Mutating a minibinder against a rhodanese-related sulfurtransferase

The target is a rhodanese-related sulfurtransferase from Betaproteobacteria: MPVQALSTAFANGAAPSRHAGAQASSAPAPSATTSHPILERARATAQAQGTPYAGGVTPKEAWELFSSGAAALVDVRTAEERKFVGHVPETLHVAWATGTALNRNPRFVKELEAKVKKDQPVLLLCRSGKRSALAAEAAAKAGFTQVFNILEGFEGDLDEQQQRGALGGWRHAALPWVQD

The starting binder has 94 residues: MEIEFKNFTFLVKINKMKPGKWTVYARVKVKESPEKWEEKLKEMAEVLREKFGKRVKMQMNLKQGKVWYNVHDLTEKEAKEAEKLLIELAKKLQ

Computed backbone of the complex, before any changes:
Amino acid sequence: MPVQALSTAFANGAAPSRHAGAQASSAPAPSATTSHPILERARATAQAQGTPYAGGVTPKEAWELFSSGAAALVDVRTAEERKFVGHVPETLHVAWATGTALNRNPRFVKELEAKVKKDQPVLLLCRSGKRSALAAEAAAKAGFTQVFNILEGFEGDLDEQQQRGALGGWRHAALPWVQD
Amino acid sequence: MEIEFKNFTFLVKINKMKPGKWTVYARVKVKESPEKWEEKLKEMAEVLREKFGKRVKMQMNLKQGKVWYNVHDLTEKEAKEAEKLLIELAKKLQ
Repeated sequence: MPVQALSTAFANGAAPSRHAGAQASSAPAPSATTSHPILERARATAQAQGTPYAGGVTPKEAWELFSSGAAALVDVRTAEERKFVGHVPETLHVAWATGTALNRNPRFVKELEAKVKKDQPVLLLCRSGKRSALAAEAAAKAGFTQVFNILEGFEGDLDEQQQRGALGGWRHAALPWVQD
Repeated sequence: MEIEFKNFTFLVKINKMKPGKWTVYARVKVKESPEKWEEKLKEMAEVLREKFGKRVKMQMNLKQGKVWYNVHDLTEKEAKEAEKLLIELAKKLQ
């Protein structure tokens, strides 16, 4: 798992202007769009740890990136989870697995390519961060160069009482979500 | 709830959590010329901050014409007050 400092004080580097990365649109913006400090820190950590995709971000970091337009956010949970557990408003959906058996979606990469560019920063969200790490690895193998995992996911990990939400996650972080 | 106004759509939602940890979020999506609304949308956040202080977060994406407001760490009573204030501010915005 990538280890990330709790403080942005460790975000280091030659990150130029965040303004160049803020062109988040379908238009290509190659070298000038790479420099959001959150993404630079995530990439540095992933490189040091040998992570097979671009890196991990916390839910609060993901919200800042998504709501400012610096990255796309793709929910990789099932349609049922989005509807009944809740979801982040106005995000994309590409299921990593489907059905109650959670069978791998063989079209995941094709569906992702239809919605986001391979050189675009994209953040993948699942329940606890585990499915989305697998999805990020699959996307990276398929040529996505800026795919990141949202650590902790939407609901977070189970605690000692077999309940989610106390140890982390999107909802634990008090970020926007909707249900139904 | 989502409300259609003349110049924008407005979404507001209370997320019920543990006591003292409720959140309210809102999104304004401007239909046309979002840059002309930027200062009014920032002023909305400042009005919220006068009541709720640092518990107010705002994020703006002018290219897409979207602004989100998030008010966190609220009691149930405060969440209902924040929702009401956000609705009042949205009505004044149009």

The site combines a helical patch of the target, at W63, S67 and S68, with loops carrying P89, E90 and the stretch from A174 to D180. The binder meets it mainly with its strands. Binder Q59, N61 and W68 lie against the helix, Y25 rests on target P89, P176 and V178, and R27 and K66 form salt bridges with target E90. Binder N15 and N70 hydrogen bond to the target backbone at W177 and A174, respectively.

All the complexes here are modeled, and the binding outcomes are predicted from them rather than measured. Each round mutates the best binder so far, called the reference. Residues belong to the binder unless marked as the target's.

Round 1 makes K66Y, and predicted binding is weaker than for the starting design. The lysine, on strand 5, pairs with target E90, whereas the tyrosine variant cannot be placed reliably on the target. Losing a positive charge beside that carboxylate is a likely cause.

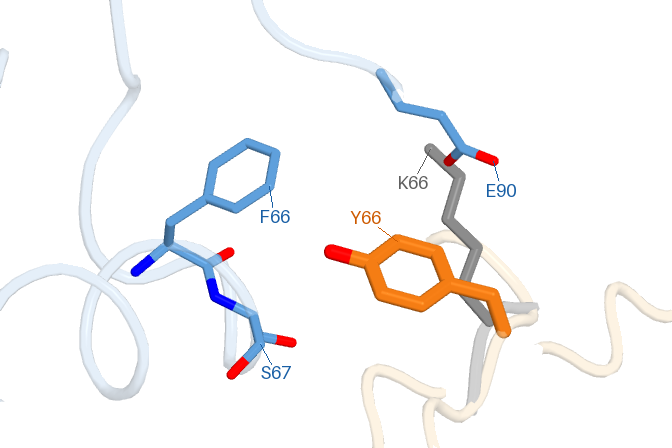
K66Y laid onto the earlier pose near target F66, S67 and E90, with the old side chain gray, the new one orange and target residues blue. Each close-up shows one of several predicted models, with close polar atoms joined by dashes; the text follows the consensus of the predictions, so the two can differ.

Round 2 combines Q59S and K66R, and predicted binding is much stronger. On strand 4, the glutamine's contact with target S67 gives way to a serine that touches target W63 and hydrogen bonds to it. Arginine keeps the salt bridge to target E90. Elsewhere, N15 gains contact with target V178, both N15 and the K16 backbone gain hydrogen bonds to target Q179, and R27 loses its packing against target E90. The smaller serine may let the sheet settle closer, but neither mutation can be credited alone. Both enter the reference.

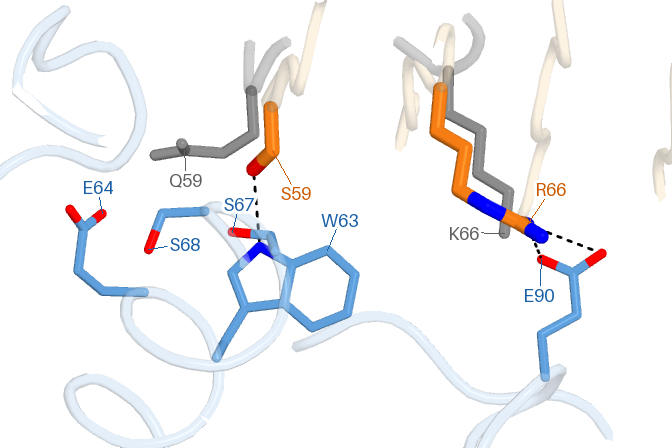
Q59S and K66R with target W63, E64, S67, S68 and E90.

Round 3 tries K57F, which is disfavored by the calculation. This strand 4 lysine has no stable partner on the target. Phenylalanine reaches target Q4 and S59 gains a hydrogen bond to target S67, while N15 loses contact with target V178. The added contacts apparently do not repay the change, and K57 stays.

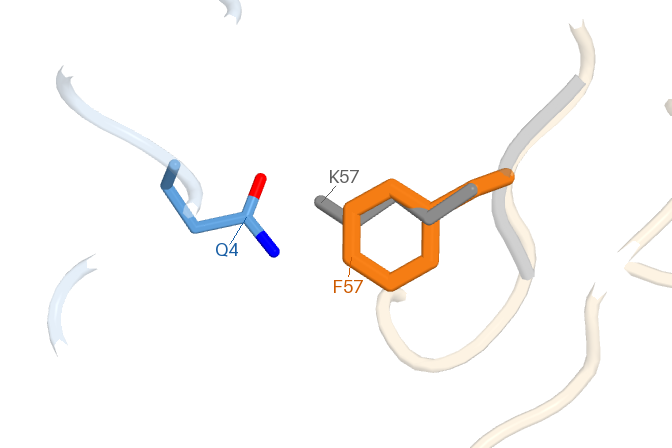
K57F beside target Q4, with the old binder laid onto the new pose.

In round 4, K16L and N61Y together are predicted to be very damaging. In the reference, loop residue K16 bonds through its backbone to target Q179, and N61 on strand 4 hydrogen bonds to the backbone of target S67 and S68. The variant has no dependable placement. A tyrosine ring may be too large for the asparagine's close approach, though the leucine could also contribute.

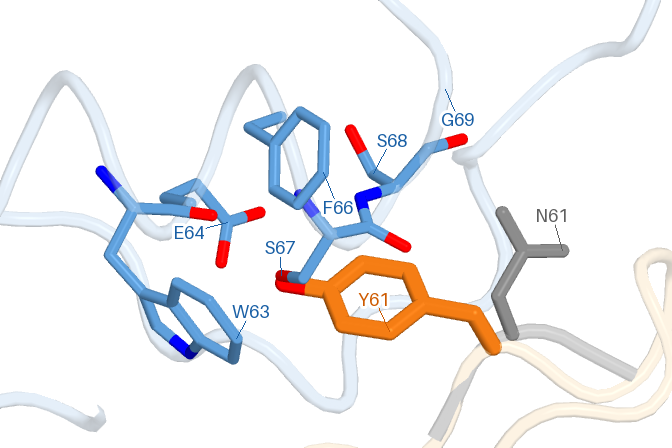
N61Y laid onto the earlier pose, near target W63, S67, S68 and G69.

Round 5 pairs Q64H with W68S, and predicted binding is far weaker. Q64, in a loop, only grazes target G69, while W68 on strand 5 lies against target W63 and S67. How the variant sits is uncertain. Removing the broad tryptophan ring seems the likelier cause, since serine can cover little of that surface, but the pair does not separate the effects.

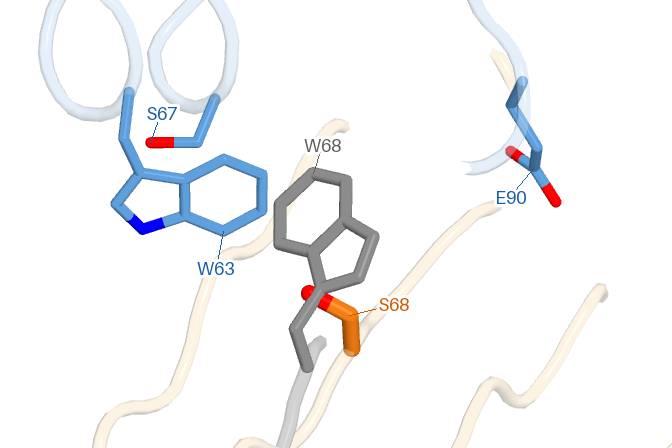
W68S with target W63, S67 and E90.

Round 6 introduces R66P and N70L, both on strand 5, and the calculation strongly disfavors them. The binder adopts a different pose, in which P66 touches target A174 and the arginine's salt bridge to target E90 is gone. N70 bonds to the backbone of target A174 and rests on target P176, whereas leucine only brushes target W63 and P176. Proline tends to disrupt strands and a leucine side chain cannot hydrogen bond, so either could be responsible.

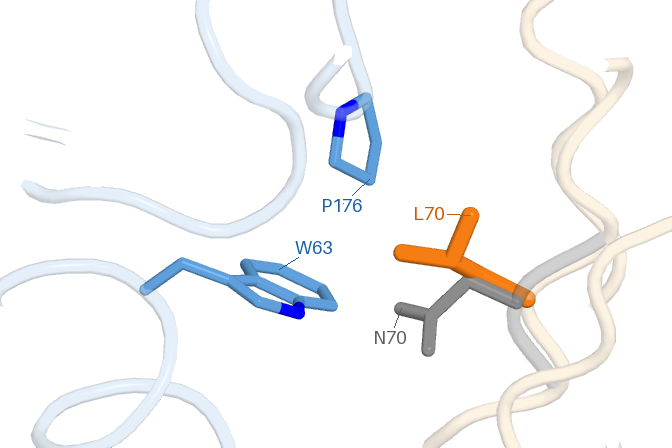
N70L near target W63 and P176, with the old binder laid onto the new pose.

With K16R and S59E in round 7, predicted binding is much weaker. Position 16 goes from a backbone hydrogen bond with target Q179 to a marginal touch. Glutamate at 59 lies against target W63 and S67 but lacks the serine's hydrogen bond. K13 also loses its bond to the backbone of target Q179, as does N61 with target S67. Losses this widespread suggest a loosened fit, perhaps from the larger, charged residue at 59.

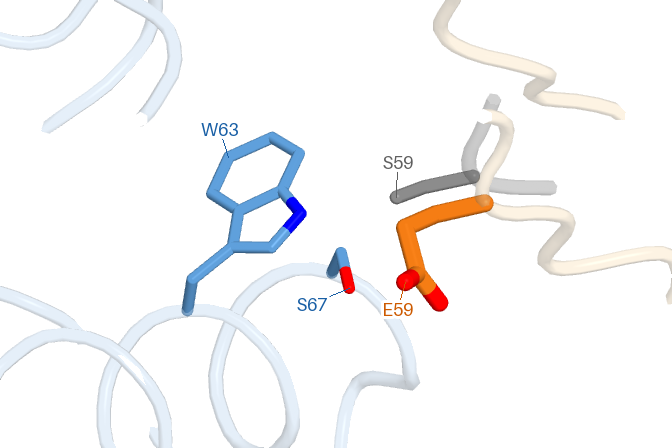
S59E with target W63 and S67.

Round 8 makes R66D, which is predicted to be severely damaging. An acid replaces the arginine that pairs with target E90, and the model finds no convincing arrangement. Charge repulsion is a reasonable inference. Lysine and arginine both form the salt bridge, and every variant tried without a positive charge here fares worse.

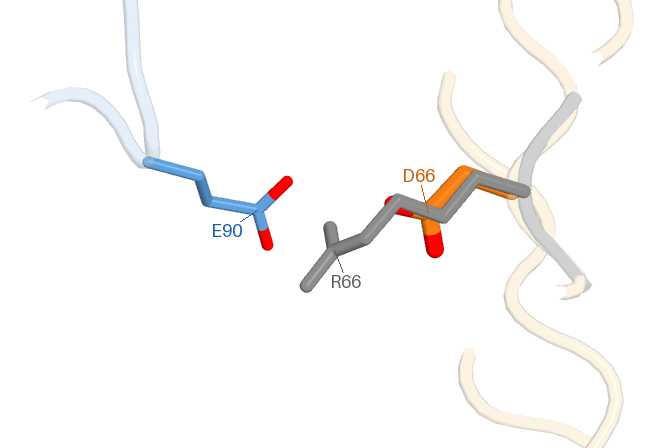
R66D laid onto the earlier pose beside target E90.

Round 9 tests K13E on strand 2, and predicted binding weakens sharply. The lysine lies along target V178 and hydrogen bonds to the backbone of target Q179. Glutamate is shorter, cannot donate that bond and may be repelled by nearby target D180. These are inferences, since the variant's position on the target is unresolved.

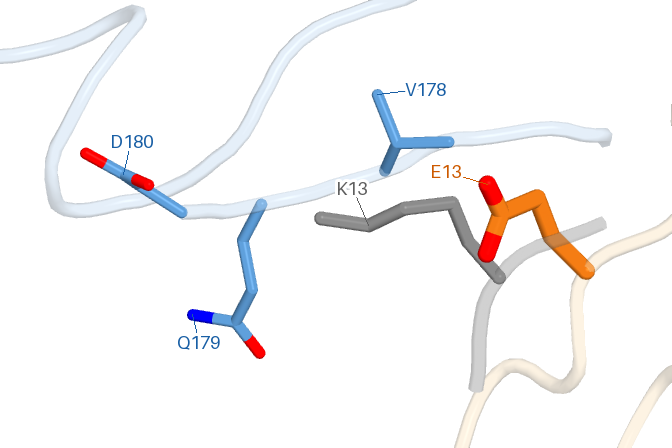
K13E with target V178, Q179 and D180.

In round 10, N61L is strongly disfavored. Hydrogen bonding to the backbone of target S67 and S68 is exchanged for simple contact with target G69. R27 regains packing against target E90, but N15 loses target V178, and both N15 and K16 lose their bonds to target Q179. Leucine is close to asparagine in size, so the polar amide is probably what matters, helping to seat even distant parts of the interface.

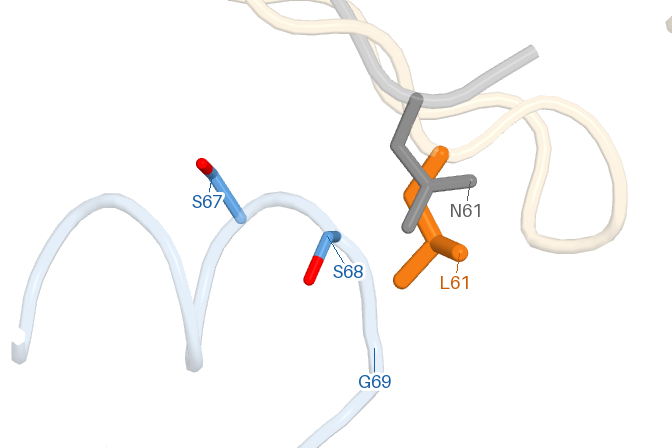
N61L with target S67, S68 and G69.

Round 11 makes M17Y, and predicted binding is stronger. In the reference, this loop methionine touches target W177. Tyrosine keeps that contact and also lies against target R171. A flat aromatic ring suits both a tryptophan and the planar end of an arginine, which may explain the gain. Y17 is carried forward.

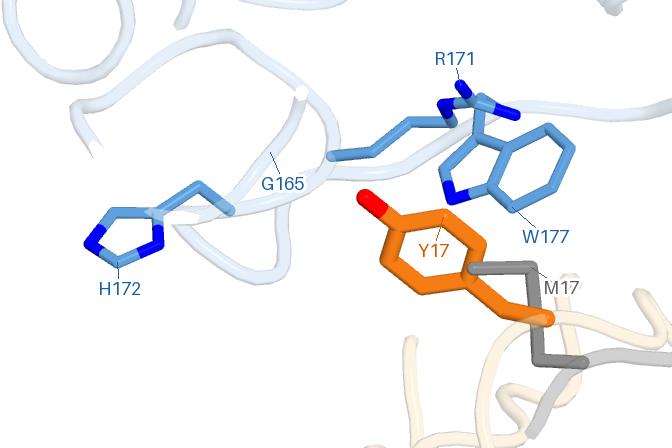
M17Y with target G165, R171, H172 and W177.

Round 12 applies K57F to the updated reference, and predicted binding is far weaker. Neither lysine nor phenylalanine holds a lasting contact with the target here, so the contacts do not explain the result. The mutation is disfavored in both backgrounds.

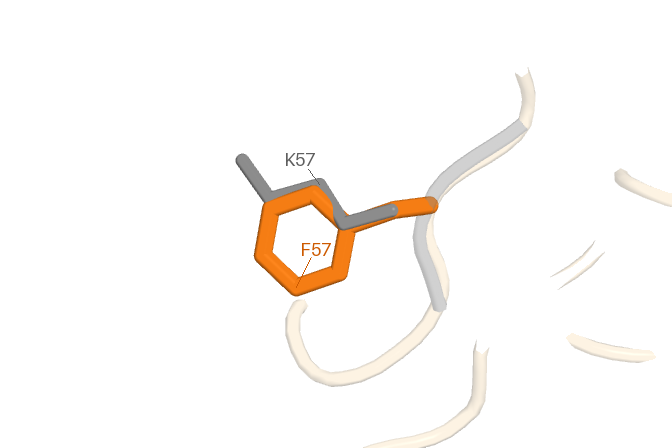
K57F with the old binder laid onto the new pose and no target residue close enough to draw.

Round 13 tries L11Y on strand 2, which is predicted to be tolerated, with binding about unchanged. Leucine makes no consistent contact, and tyrosine just reaches target V178. So marginal a touch seems to add little, and the reference keeps L11.

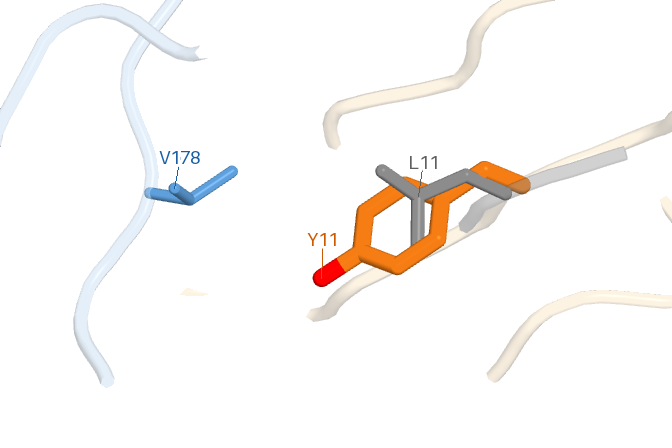
L11Y with target V178.

In round 14, Q64M is predicted to be advantageous. The loop glutamine has no regular partner in the current reference, and methionine only skims target S67. A flexible, nonpolar side chain may suit the rim of the site, but this faint contact hardly accounts for the gain. M64 joins the reference.

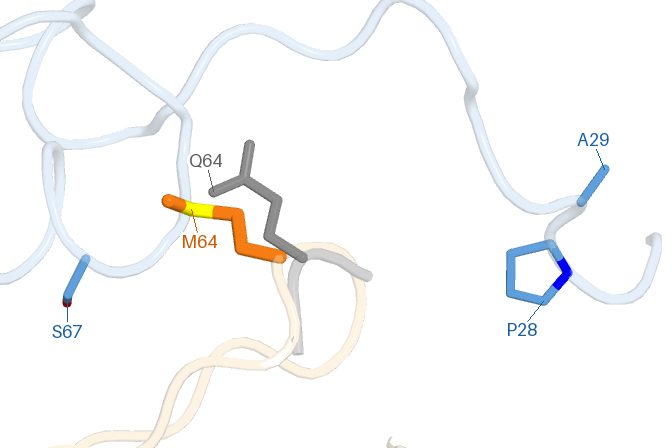
Q64M with target P28, A29 and S67.

Round 15 makes K18H, and the calculation strongly disfavors it. The loop lysine hydrogen bonds to the backbone of target R164, while histidine makes only glancing contact with target R164, G165 and A166. The shorter, stiffer side chain probably cannot put a donor where the lysine does.

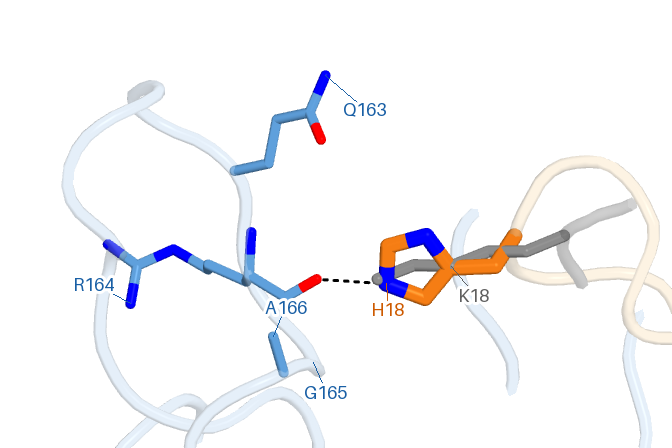
K18H near target Q163, R164, G165 and A166, with the old binder laid onto the new pose.

Round 16 combines Y25I and W68V, giving much weaker predicted binding. Y25, on strand 3, spreads across target P89, P176, W177 and V178, and W68 covers target W63 and S67. No trustworthy pose emerges for the variant. Both replacements are hydrophobic, which suggests that ring size and shape matter at one or both positions.

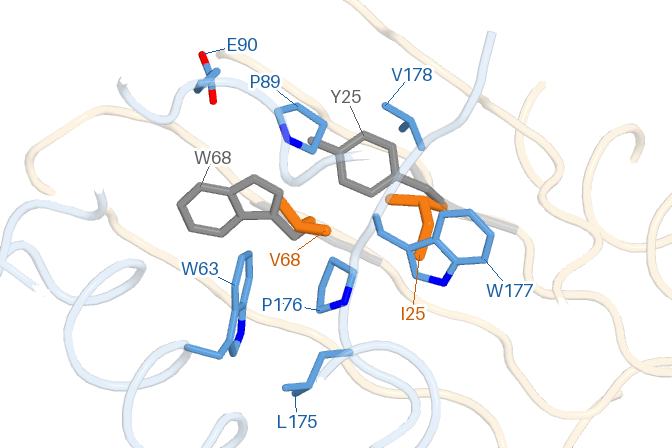
Y25I and W68V laid onto the earlier pose, near target W63, P89, P176, W177 and V178.

Round 17 tests Y17E, and predicted binding is weaker. Glutamate keeps the tyrosine's contacts with target R171 and W177 and even adds a salt bridge to that arginine. Presumably the new ion pair does not make up for the lost ring surface and the cost of drawing a charge partly out of water. The reference keeps Y17.

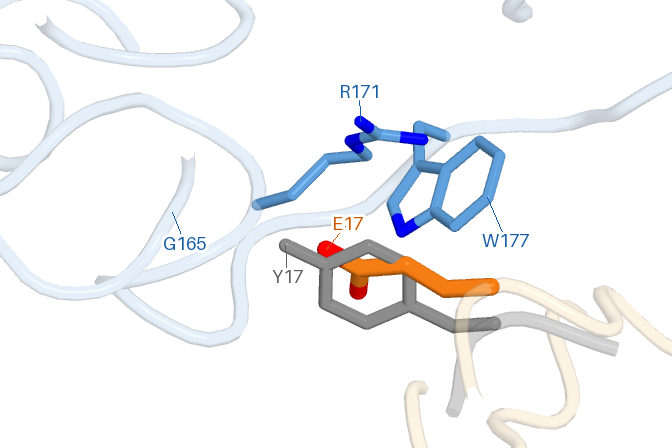
Y17E with target G165, R171 and W177.

Round 18 brings N15F and K18T, which are predicted to be highly damaging. N15, on strand 2, bonds to the backbone of target W177 and Q179 and nestles against target W177 and V178, while K18 bonds to the backbone of target R164. The variant cannot be positioned with confidence. Phenylalanine lacks the amide and threonine lacks the lysine's reach, so both may contribute.

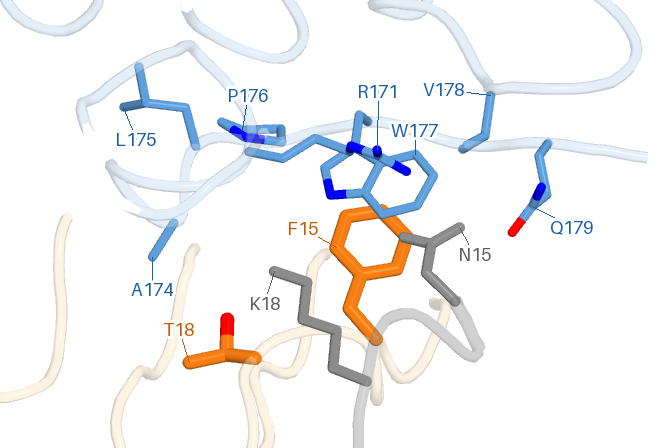
N15F and K18T with target R171 and the stretch from A174 to Q179.

The best design is the reference from round 14, carrying M17Y, Q59S, Q64M and K66R. Its predicted binding is much stronger than that of the starting binder, and its interface is modeled with confidence.

Its sequence is: MEIEFKNFTFLVKINKYKPGKWTVYARVKVKESPEKWEEKLKEMAEVLREKFGKRVKMSMNLKMGRVWYNVHDLTEKEAKEAEKLLIELAKKLQ

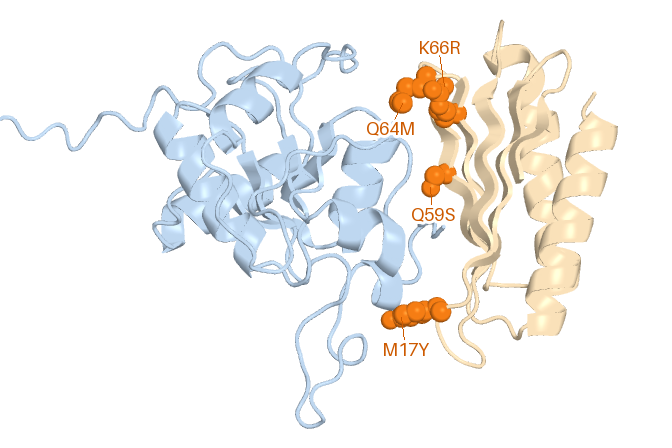
The whole final complex, with the target pale blue, the binder pale orange and side chains that differ from the start as orange spheres.

Against this target, the predictions favor a binder that combines aromatic packing with hydrogen bonds to the target's backbone. Y25 covers the patch around target P89 and P176, W68 lies against target W63 and S67, and Y17 meets target R171 and W177. Asparagines at 15, 61 and 70 and lysines at 13 and 18 supply the bonds to the backbone. Target E90 calls for a positive charge at 66, alongside R27. The calculations also favor methionine at 64 and lysine at 57, for reasons the contacts leave unclear, and a small serine at 59 facing target W63. The preferences at 15, 25, 59, 68 and 70 rest on paired mutations and are less certain.

The predictions argue against acids at 13, 17 and 66, against shrinking the aromatic pair at 25 and 68, and against trading a side chain that bonds to the target's backbone for one that merely touches the surface.